Interviewer: What is the target, and where does the binder sit?

Designer: It is a class IC cytochrome c from Alphaproteobacteria. A nanobody sits against two helical stretches and their neighbouring loops. All structures and binding outcomes here come from prediction, not measurement.

Interviewer: The target sequence is: MYNFYKILIFVLLLFSNASYADDSAKGKLVAEGICSICHGINGIASSAGNSALVPNLIAQNKLYLIEKLNSYKNGKIEHHQMSLIAQMLSDDDIKNVAEWYSSIEIDIITEIEPLDY

The starting nanobody, numbered sequentially, is: EVQLVESGGGLVQPGGSLRLSCAASGFTYGDYLMAWFRQAPGKEREGVSGISSIGGVTYYADSVKGRFTISSDNAKNTVYLQMNSLRPEDTAVYYCARFESDYDSGNYYSVKEYWGKGTLVTVSS

Modelled complex:
Amino acid sequence: MYNFYKILIFVLLLFSNASYADDSAKGKLVAEGICSICHGINGIASSAGNSALVPNLIAQNKLYLIEKLNSYKNGKIEHHQMSLIAQMLSDDDIKNVAEWYSSIEIDIITEIEPLDY
Amino acid sequence: EVQLVESGGGLVQPGGSLRLSCAASGFTYGDYLMAWFRQAPGKEREGVSGISSIGGVTYYADSVKGRFTISSDNAKNTVYLQMNSLRPEDTAVYYCARFESDYDSGNYYSVKEYWGKGTLVTVSS
């Protein structure tokens, strides 16, 4: 009985992790294939000092990304490139790529001289 | 200079099939997206299908998914659109486009886009 509960708990944990990893992995494929050409795979458009042309997407709010892509796809907002691109994305593509870019963690480095106590 | 030449358009009955070709030349850059767009008379241009150089990943508009198939022949620098189960609403001028990432001096990252002249597809009885 003890081993059964451990196996069941382990299976439940694996199932949850697999579902989350699957959404992010599918999103990475979408990002690699179409988004990264302009936005980079990690959502950092490489435009040192010239970022006005292509926005960064790294760590952007997932729901914001979904809403923006849907607005391009359905014509609510017009952009000569993103409207065309978004029309080629399925609803699943949009959800999955938003998961990929929003799941990238960033941190702020403000420590100048941390002391080891 | 990049040049894109579409071919394979024509008149076809509803339920019929056509295969469009887009031959590309004059490019030397790395990763790209090749895509088909269409514009019916009096309507805005809309995305149809795309294929990425990265992994050969394909994309389809909801209205054509399951009926259209995009593919590439890298040896010929040609992208194909197989259009099956054609409907009158598929009538349009079909354009091939190519989008390339380009790394300019000064770490500027921009997108270059190139368009063909288009090929007419008419689906009518």
């Amino acid at each position: 009985m003890y081993n059964f509960y451990k196996i069941l708990i382990f299976v439940l944990l694996l199932f949850s992790n697999a579902s989350y990893a699957d959404d992010s992995a599918k999103g990475k494929l979408v990002a690699e294939g179409i988004c990264s050409i302009c936005h980079g795979i990690n959502g950092i458009a490489s435009s040192a000092g010239n970022s006005a042309l292509v926005p960064n997407l790294i760590a952007q709010n997932k729901l914001y990304l979904i809403e923006k892509l849907n607005s391009y796809k359905n014509g609510k907002i017009e952009h000569h490139q993103m409207s065309l691109i978004a029309q080629m994305l399925s609803d699943d593509d949009i959800k999955n790529v938003a998961e990929w870019y929003s799941s990238i963690e960033i941190d702020i480095i403000t420590e100048i001289e941390p002391l080891d106590y | 200079e990049v040049q894109l030449v579409e071919s394979g358009g024509g008149l076809v009955q509803p339920g019929g099939s056509l295969r469009l070709s887009c031959a590309a030349s004059g490019f030397t850059y790395g990763d790209y997206l090749m895509a088909w767009f269409r514009q019916a008379p009096g309507k805005e241009r809309e995305g149809v299908s795309g294929i990425s150089s990265i992994g050969g990943v394909t994309y389809y508009a909801d209205s054509v998914k399951g009926r259209f198939t995009i593919s590439s022949d890298n040896a010929k620098n040609t992208v194909y659109l197989q259009m099956n189960s054609l409907r009158p609403e598929d009538t349009a001028v079909y354009y091939c486009a190519r989008f390339e990432s380009d790394y300019d001096s000064g770490n500027y990252y921009s997108v270059k886009e190139y368009w063909g002249k288009g090929t007419l597809v008419t689906v009518s009885s």

Claim: changing L to R at position 33 makes a better binder. Agree or disagree?

Designer: Disagree; predicted binding is far worse. L33 in CDR1 rests against target I34, and with arginine no reliable pose emerges. A long, charged side chain probably suits that nonpolar spot poorly.

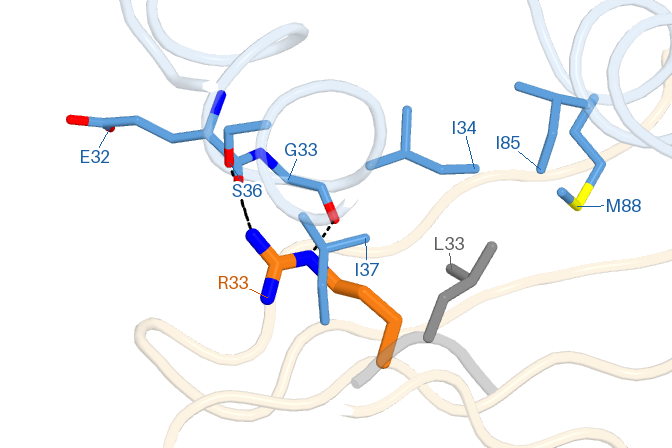
L to R at position 33 near target G33, I34 and I37, with the old side chain gray, the new orange and the target blue. Dashes in these pictures mark polar contacts in a single prediction; the description keeps to bonds found in a majority of the models.

Interviewer: Does Y to F at position 109, with E to S at 113, weaken binding?

Designer: The prediction is about equal, so the parent sequence stays. In CDR3, Y109 hydrogen-bonds to the target's I37 backbone, while F109, lacking the hydroxyl, lies against target G40, I44 and A45. S113 gives up a hydrogen bond to target Q81. The new packing may offset these losses.

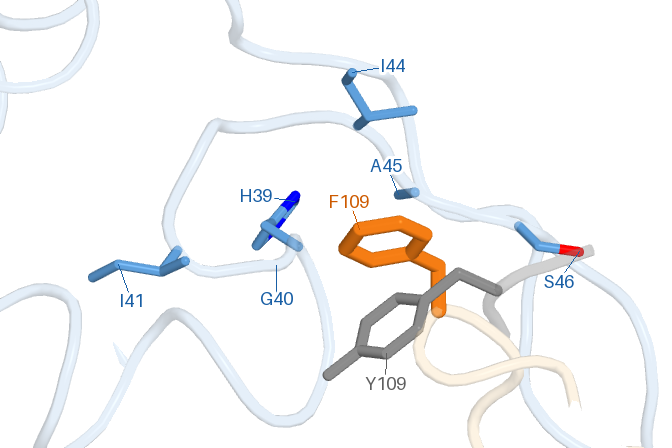
Y to F at position 109, old binder overlaid on the new pose, near target G40, I44 and A45.

Interviewer: Would G to A at position 106, with Y to S at 109, mature affinity?

Designer: No, predicted affinity stays about flat, and neither edit is kept. G106 only grazes target A48, and neither new residue holds a steady contact. The starting design apparently manages without Y109.

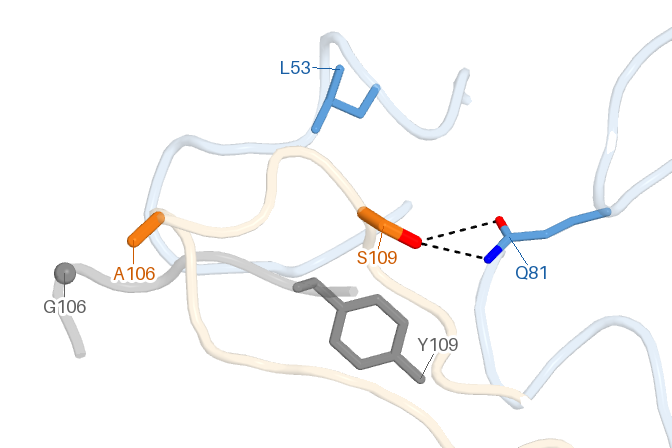
G to A at position 106 and Y to S at 109, old binder overlaid on the new pose, with target L53 and Q81.

Interviewer: How is binding affected by A to F at position 35, with Y to D at 108?

Designer: Very positively in the prediction, and this mutant becomes the parent sequence. A35 in CDR1 reaches target M88, whereas F35 covers L84 too, plausibly filling a hydrophobic space. D108 abandons the tyrosine's packing against target N50 and L53. The pose shifts, bringing binder F99 against target Q81. This pair alone cannot assign the credit.

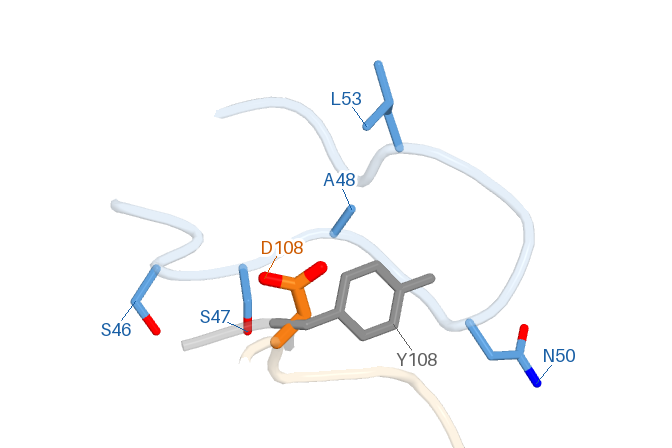
Y to D at position 108, near target S47, N50 and L53.

Interviewer: Is G to R at position 50, with I to Y at 54, deleterious?

Designer: Yes, severely, the model predicts. In CDR2, G50 scarcely meets target M88, while R50 presses against I34 and M88 and hydrogen-bonds to the M88 backbone. Y54 keeps the isoleucine's contact with target E32. But the pose moves and F35 loses target L84, perhaps through crowding.

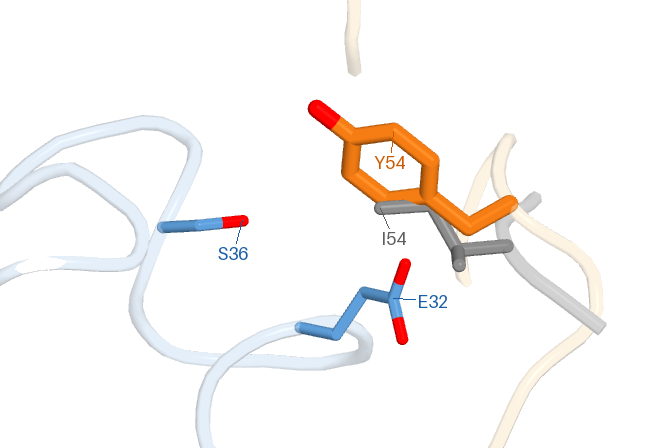
I to Y at position 54, beside target E32 and S36.

Interviewer: Characterise the effect of G to E at position 50.

Designer: Unfavourable: predicted binding suffers. E50 also reaches target I34 and M88, but binder S52 loses its hydrogen bond to the target's G33 backbone, and binder D62 its salt bridge with target K73. Both mutants suggest that a bulky, charged residue fits poorly here. Glycine stays.

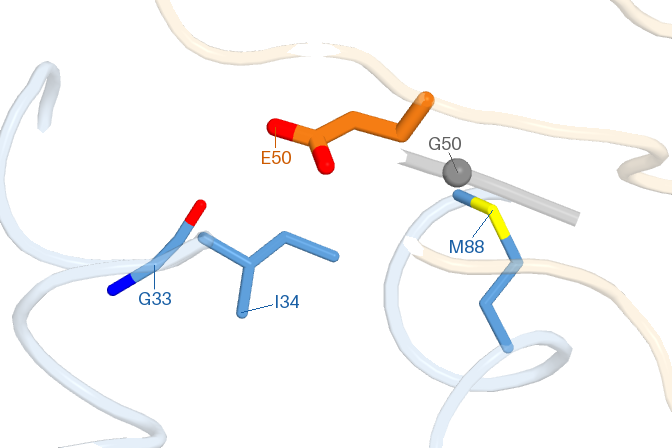
G to E at position 50, near target G33, I34 and M88.

Interviewer: Claim: F to N at position 35, with S to V at 110, improves on the parent sequence. Agree?

Designer: Disagree; it is predicted to bind far worse. N35 keeps target M88 but loses L84, and binder F99 leaves target Q81. Position 110 only brushes the target either way, so I suspect the smaller, polar asparagine.

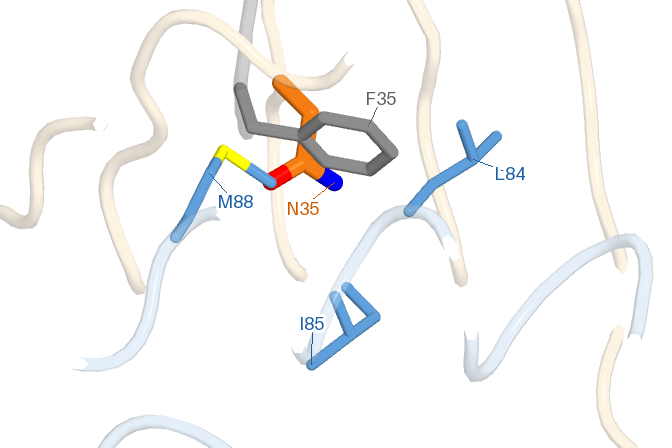
F to N at position 35, near target L84, I85 and M88.

Interviewer: Might S to G at position 101, with G to T at 106, make a weaker binder?

Designer: Stronger, in fact, by prediction, and both edits join the parent sequence. Position 101 skims target I37 before and after, and 106 has no steady contact. Binder Y109 regains its hydrogen bond to the I37 backbone, so the pair may act through CDR3's shape.

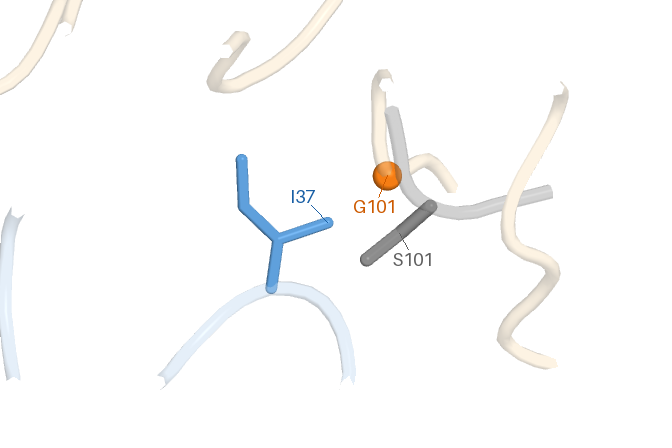
S to G at position 101, beside target I37.

Interviewer: Would D to T at position 31 count as affinity-maturing?

Designer: No, it sharply erodes predicted affinity. T31 in CDR1 packs against target I37, which the aspartate only grazes. However, the pose shifts, and framework R45 loses target L84 and its hydrogen bond to the target's H80 backbone. The local gain seems to cost contacts elsewhere.

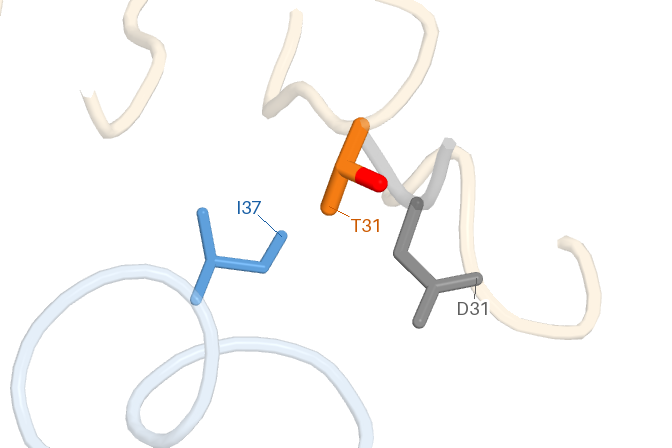
D to T at position 31, beside target I37.

Interviewer: What do L to F at position 33 and I to D at 54 do to binding?

Designer: They lower it greatly in the model. F33 trades target I34 for E32, G33 and I37. D54 loses the contact with target E32, possibly through charge repulsion. The binder repositions, and F35 comes off target L84. Either edit could be responsible.

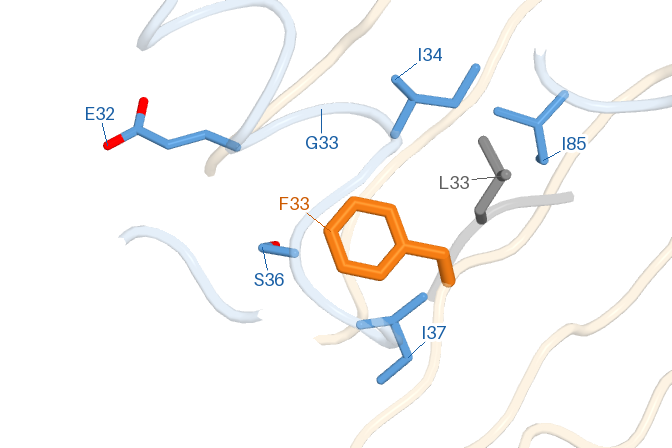
L to F at position 33, near target E32, G33, I34 and I37.

Interviewer: Is D to K at position 31, with F to I at 35, harmful?

Designer: Yes, it is predicted to be very harmful. K31 still just brushes target I37, and I35 still meets L84 and M88, but binder R45 loses target H80 and L84, and binder Y59 loses M88. Branched isoleucine may be a poor substitute for a flat ring, though the charge reversal could also matter.

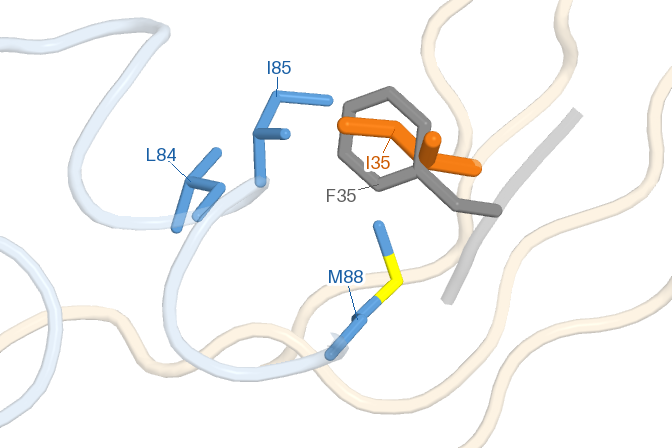
F to I at position 35, near target L84, I85 and M88.

Interviewer: Characterise Y to Q at position 109.

Designer: Strongly unfavourable for predicted binding. The hydrogen bond to the target's I37 backbone goes, Q109 only skims target S47 and S51, and binder F99 loses target Q81. Earlier paired replacements were tolerated, so the tyrosine's value may depend on the current pose and loop.

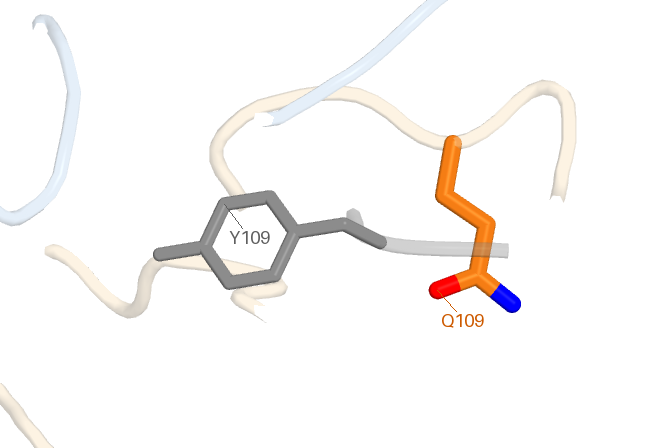
Y to Q at position 109, old binder overlaid on the new pose, with no target residue near enough to draw.

Interviewer: Claim: E to R at position 113 gives a better binder. Agree or disagree?

Designer: Agree, it is predicted to bind better and becomes the parent sequence. Both residues hydrogen-bond to target Q81, but arginine also packs against it, as framework W115 now does. The longer side chain probably covers Q81 more fully.

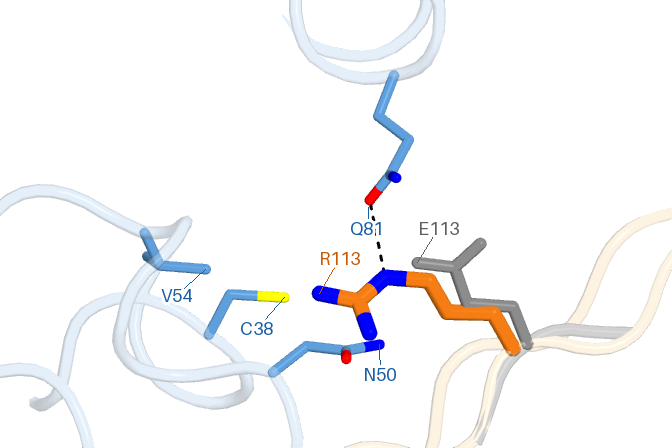
E to R at position 113, near target C38, N50, V54 and Q81.

Interviewer: Does D to T at position 31, with F to D at 99, weaken binding?

Designer: Yes, predicted binding is much weaker, with no dependable pose. The ring lying against target Q81 gives way to a small acid, which may hurt, but T31 already fares badly alone.

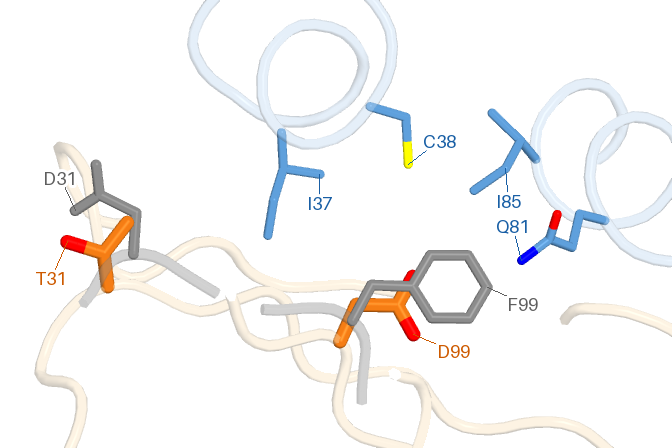
D to T at position 31 and F to D at 99, near target I37, C38, Q81 and I85.

Interviewer: Would Y to L at position 59, with S to L at 110, mature affinity?

Designer: No, predicted affinity hardly moves, so the parent sequence stands. Y59 in CDR2 covers target G33, I34 and M88, while L59 covers I34, M88 and L89, apparently doing a similar hydrophobic job. L110 goes from no steady contact to grazing target N50 and S51.

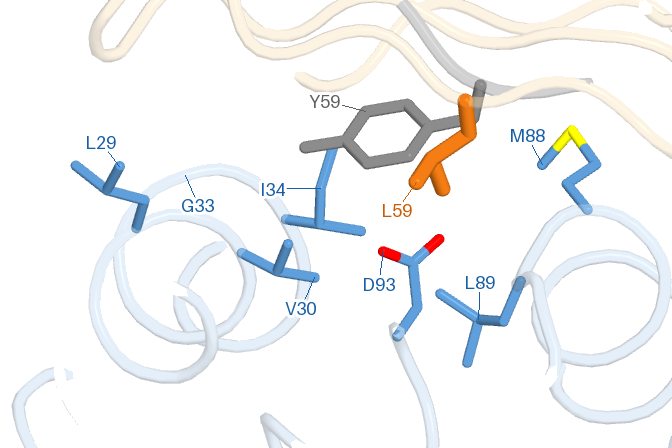
Y to L at position 59, near target G33, I34, M88 and L89.

Interviewer: How is binding affected by F to A at position 35?

Designer: Very negatively, in the prediction. Alanine keeps target M88 but loses L84. The pose shifts, binder F99 leaves target Q81, and hydrogen bonds from binder Y60 and Y109 to the target's backbone disappear. This single reversal shows the ring's importance, probably as an anchor for the pose.

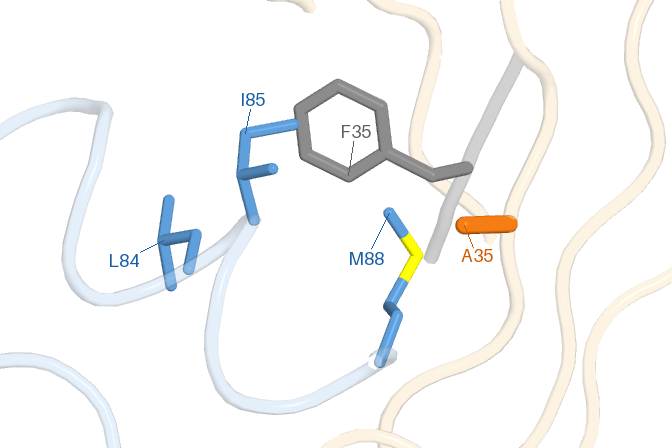
F to A at position 35, near target L84, I85 and M88.

Interviewer: Is Y to N at position 59 deleterious?

Designer: Yes, the predicted loss is large, and no trustworthy pose remains. Since the leucine mutant holds up, target I34 and M88 seem to need nonpolar bulk, which asparagine lacks.

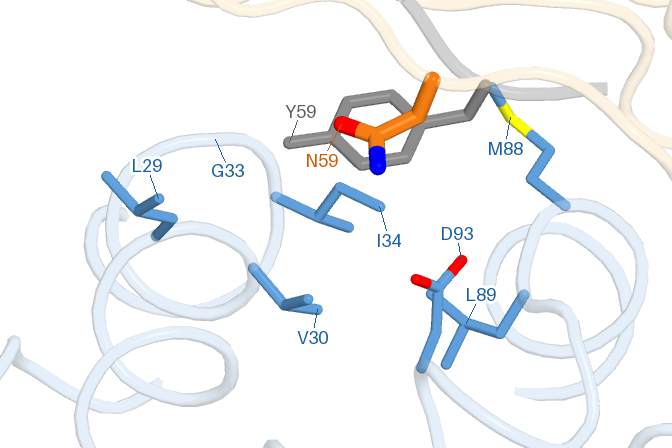
Y to N at position 59, near target G33, I34 and M88.

Interviewer: Characterise E to D at position 100.

Designer: Unfavourable: predicted binding falls steeply. Both acids in this CDR3 position only graze target I37, though binder W115 loses target Q81. The contacts do not explain so large a drop.

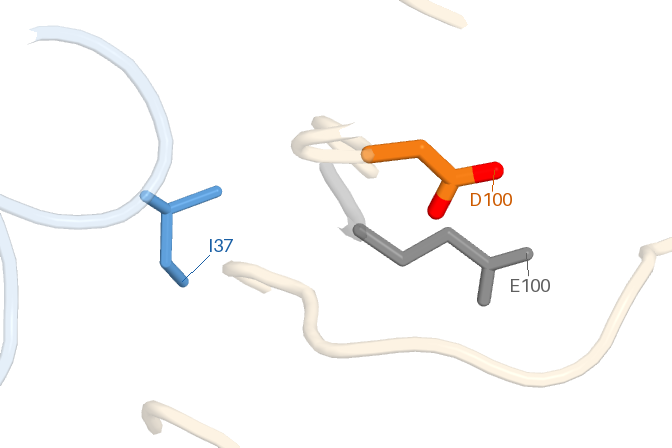
E to D at position 100, beside target I37.

Interviewer: Which design is best overall?

Designer: The one carrying A to F at position 35, S to G at 101, G to T at 106, Y to D at 108 and E to R at 113. It is predicted to bind far better than the start, with a confidently modelled interface.

Its sequence is: EVQLVESGGGLVQPGGSLRLSCAASGFTYGDYLMFWFRQAPGKEREGVSGISSIGGVTYYADSVKGRFTISSDNAKNTVYLQMNSLRPEDTAVYYCARFEGDYDSTNDYSVKRYWGKGTLVTVSS

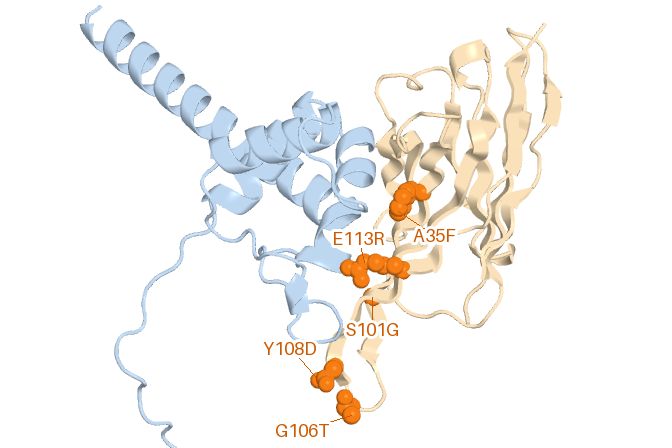
The final complex, target pale blue and binder pale orange, with side chains that differ from the start as orange spheres.

Interviewer: What does this target want from a binder?

Designer: The predictions favour hydrophobic cover for the target's I34, L84 and M88. On the binder, that means phenylalanine at 35, leucine at 33, and tyrosine or perhaps leucine at 59. They favour R113 against target Q81, flanked by F99 and W115, and, in the final setting, Y109 hydrogen-bonding to the target's I37 backbone.

They disfavour shrinking position 35, arginine at 33, asparagine at 59, and bulky, charged residues at 50. Binder D31 and E100 are best left alone despite their faint contacts. An added contact seems of little use when it displaces those that hold the pose.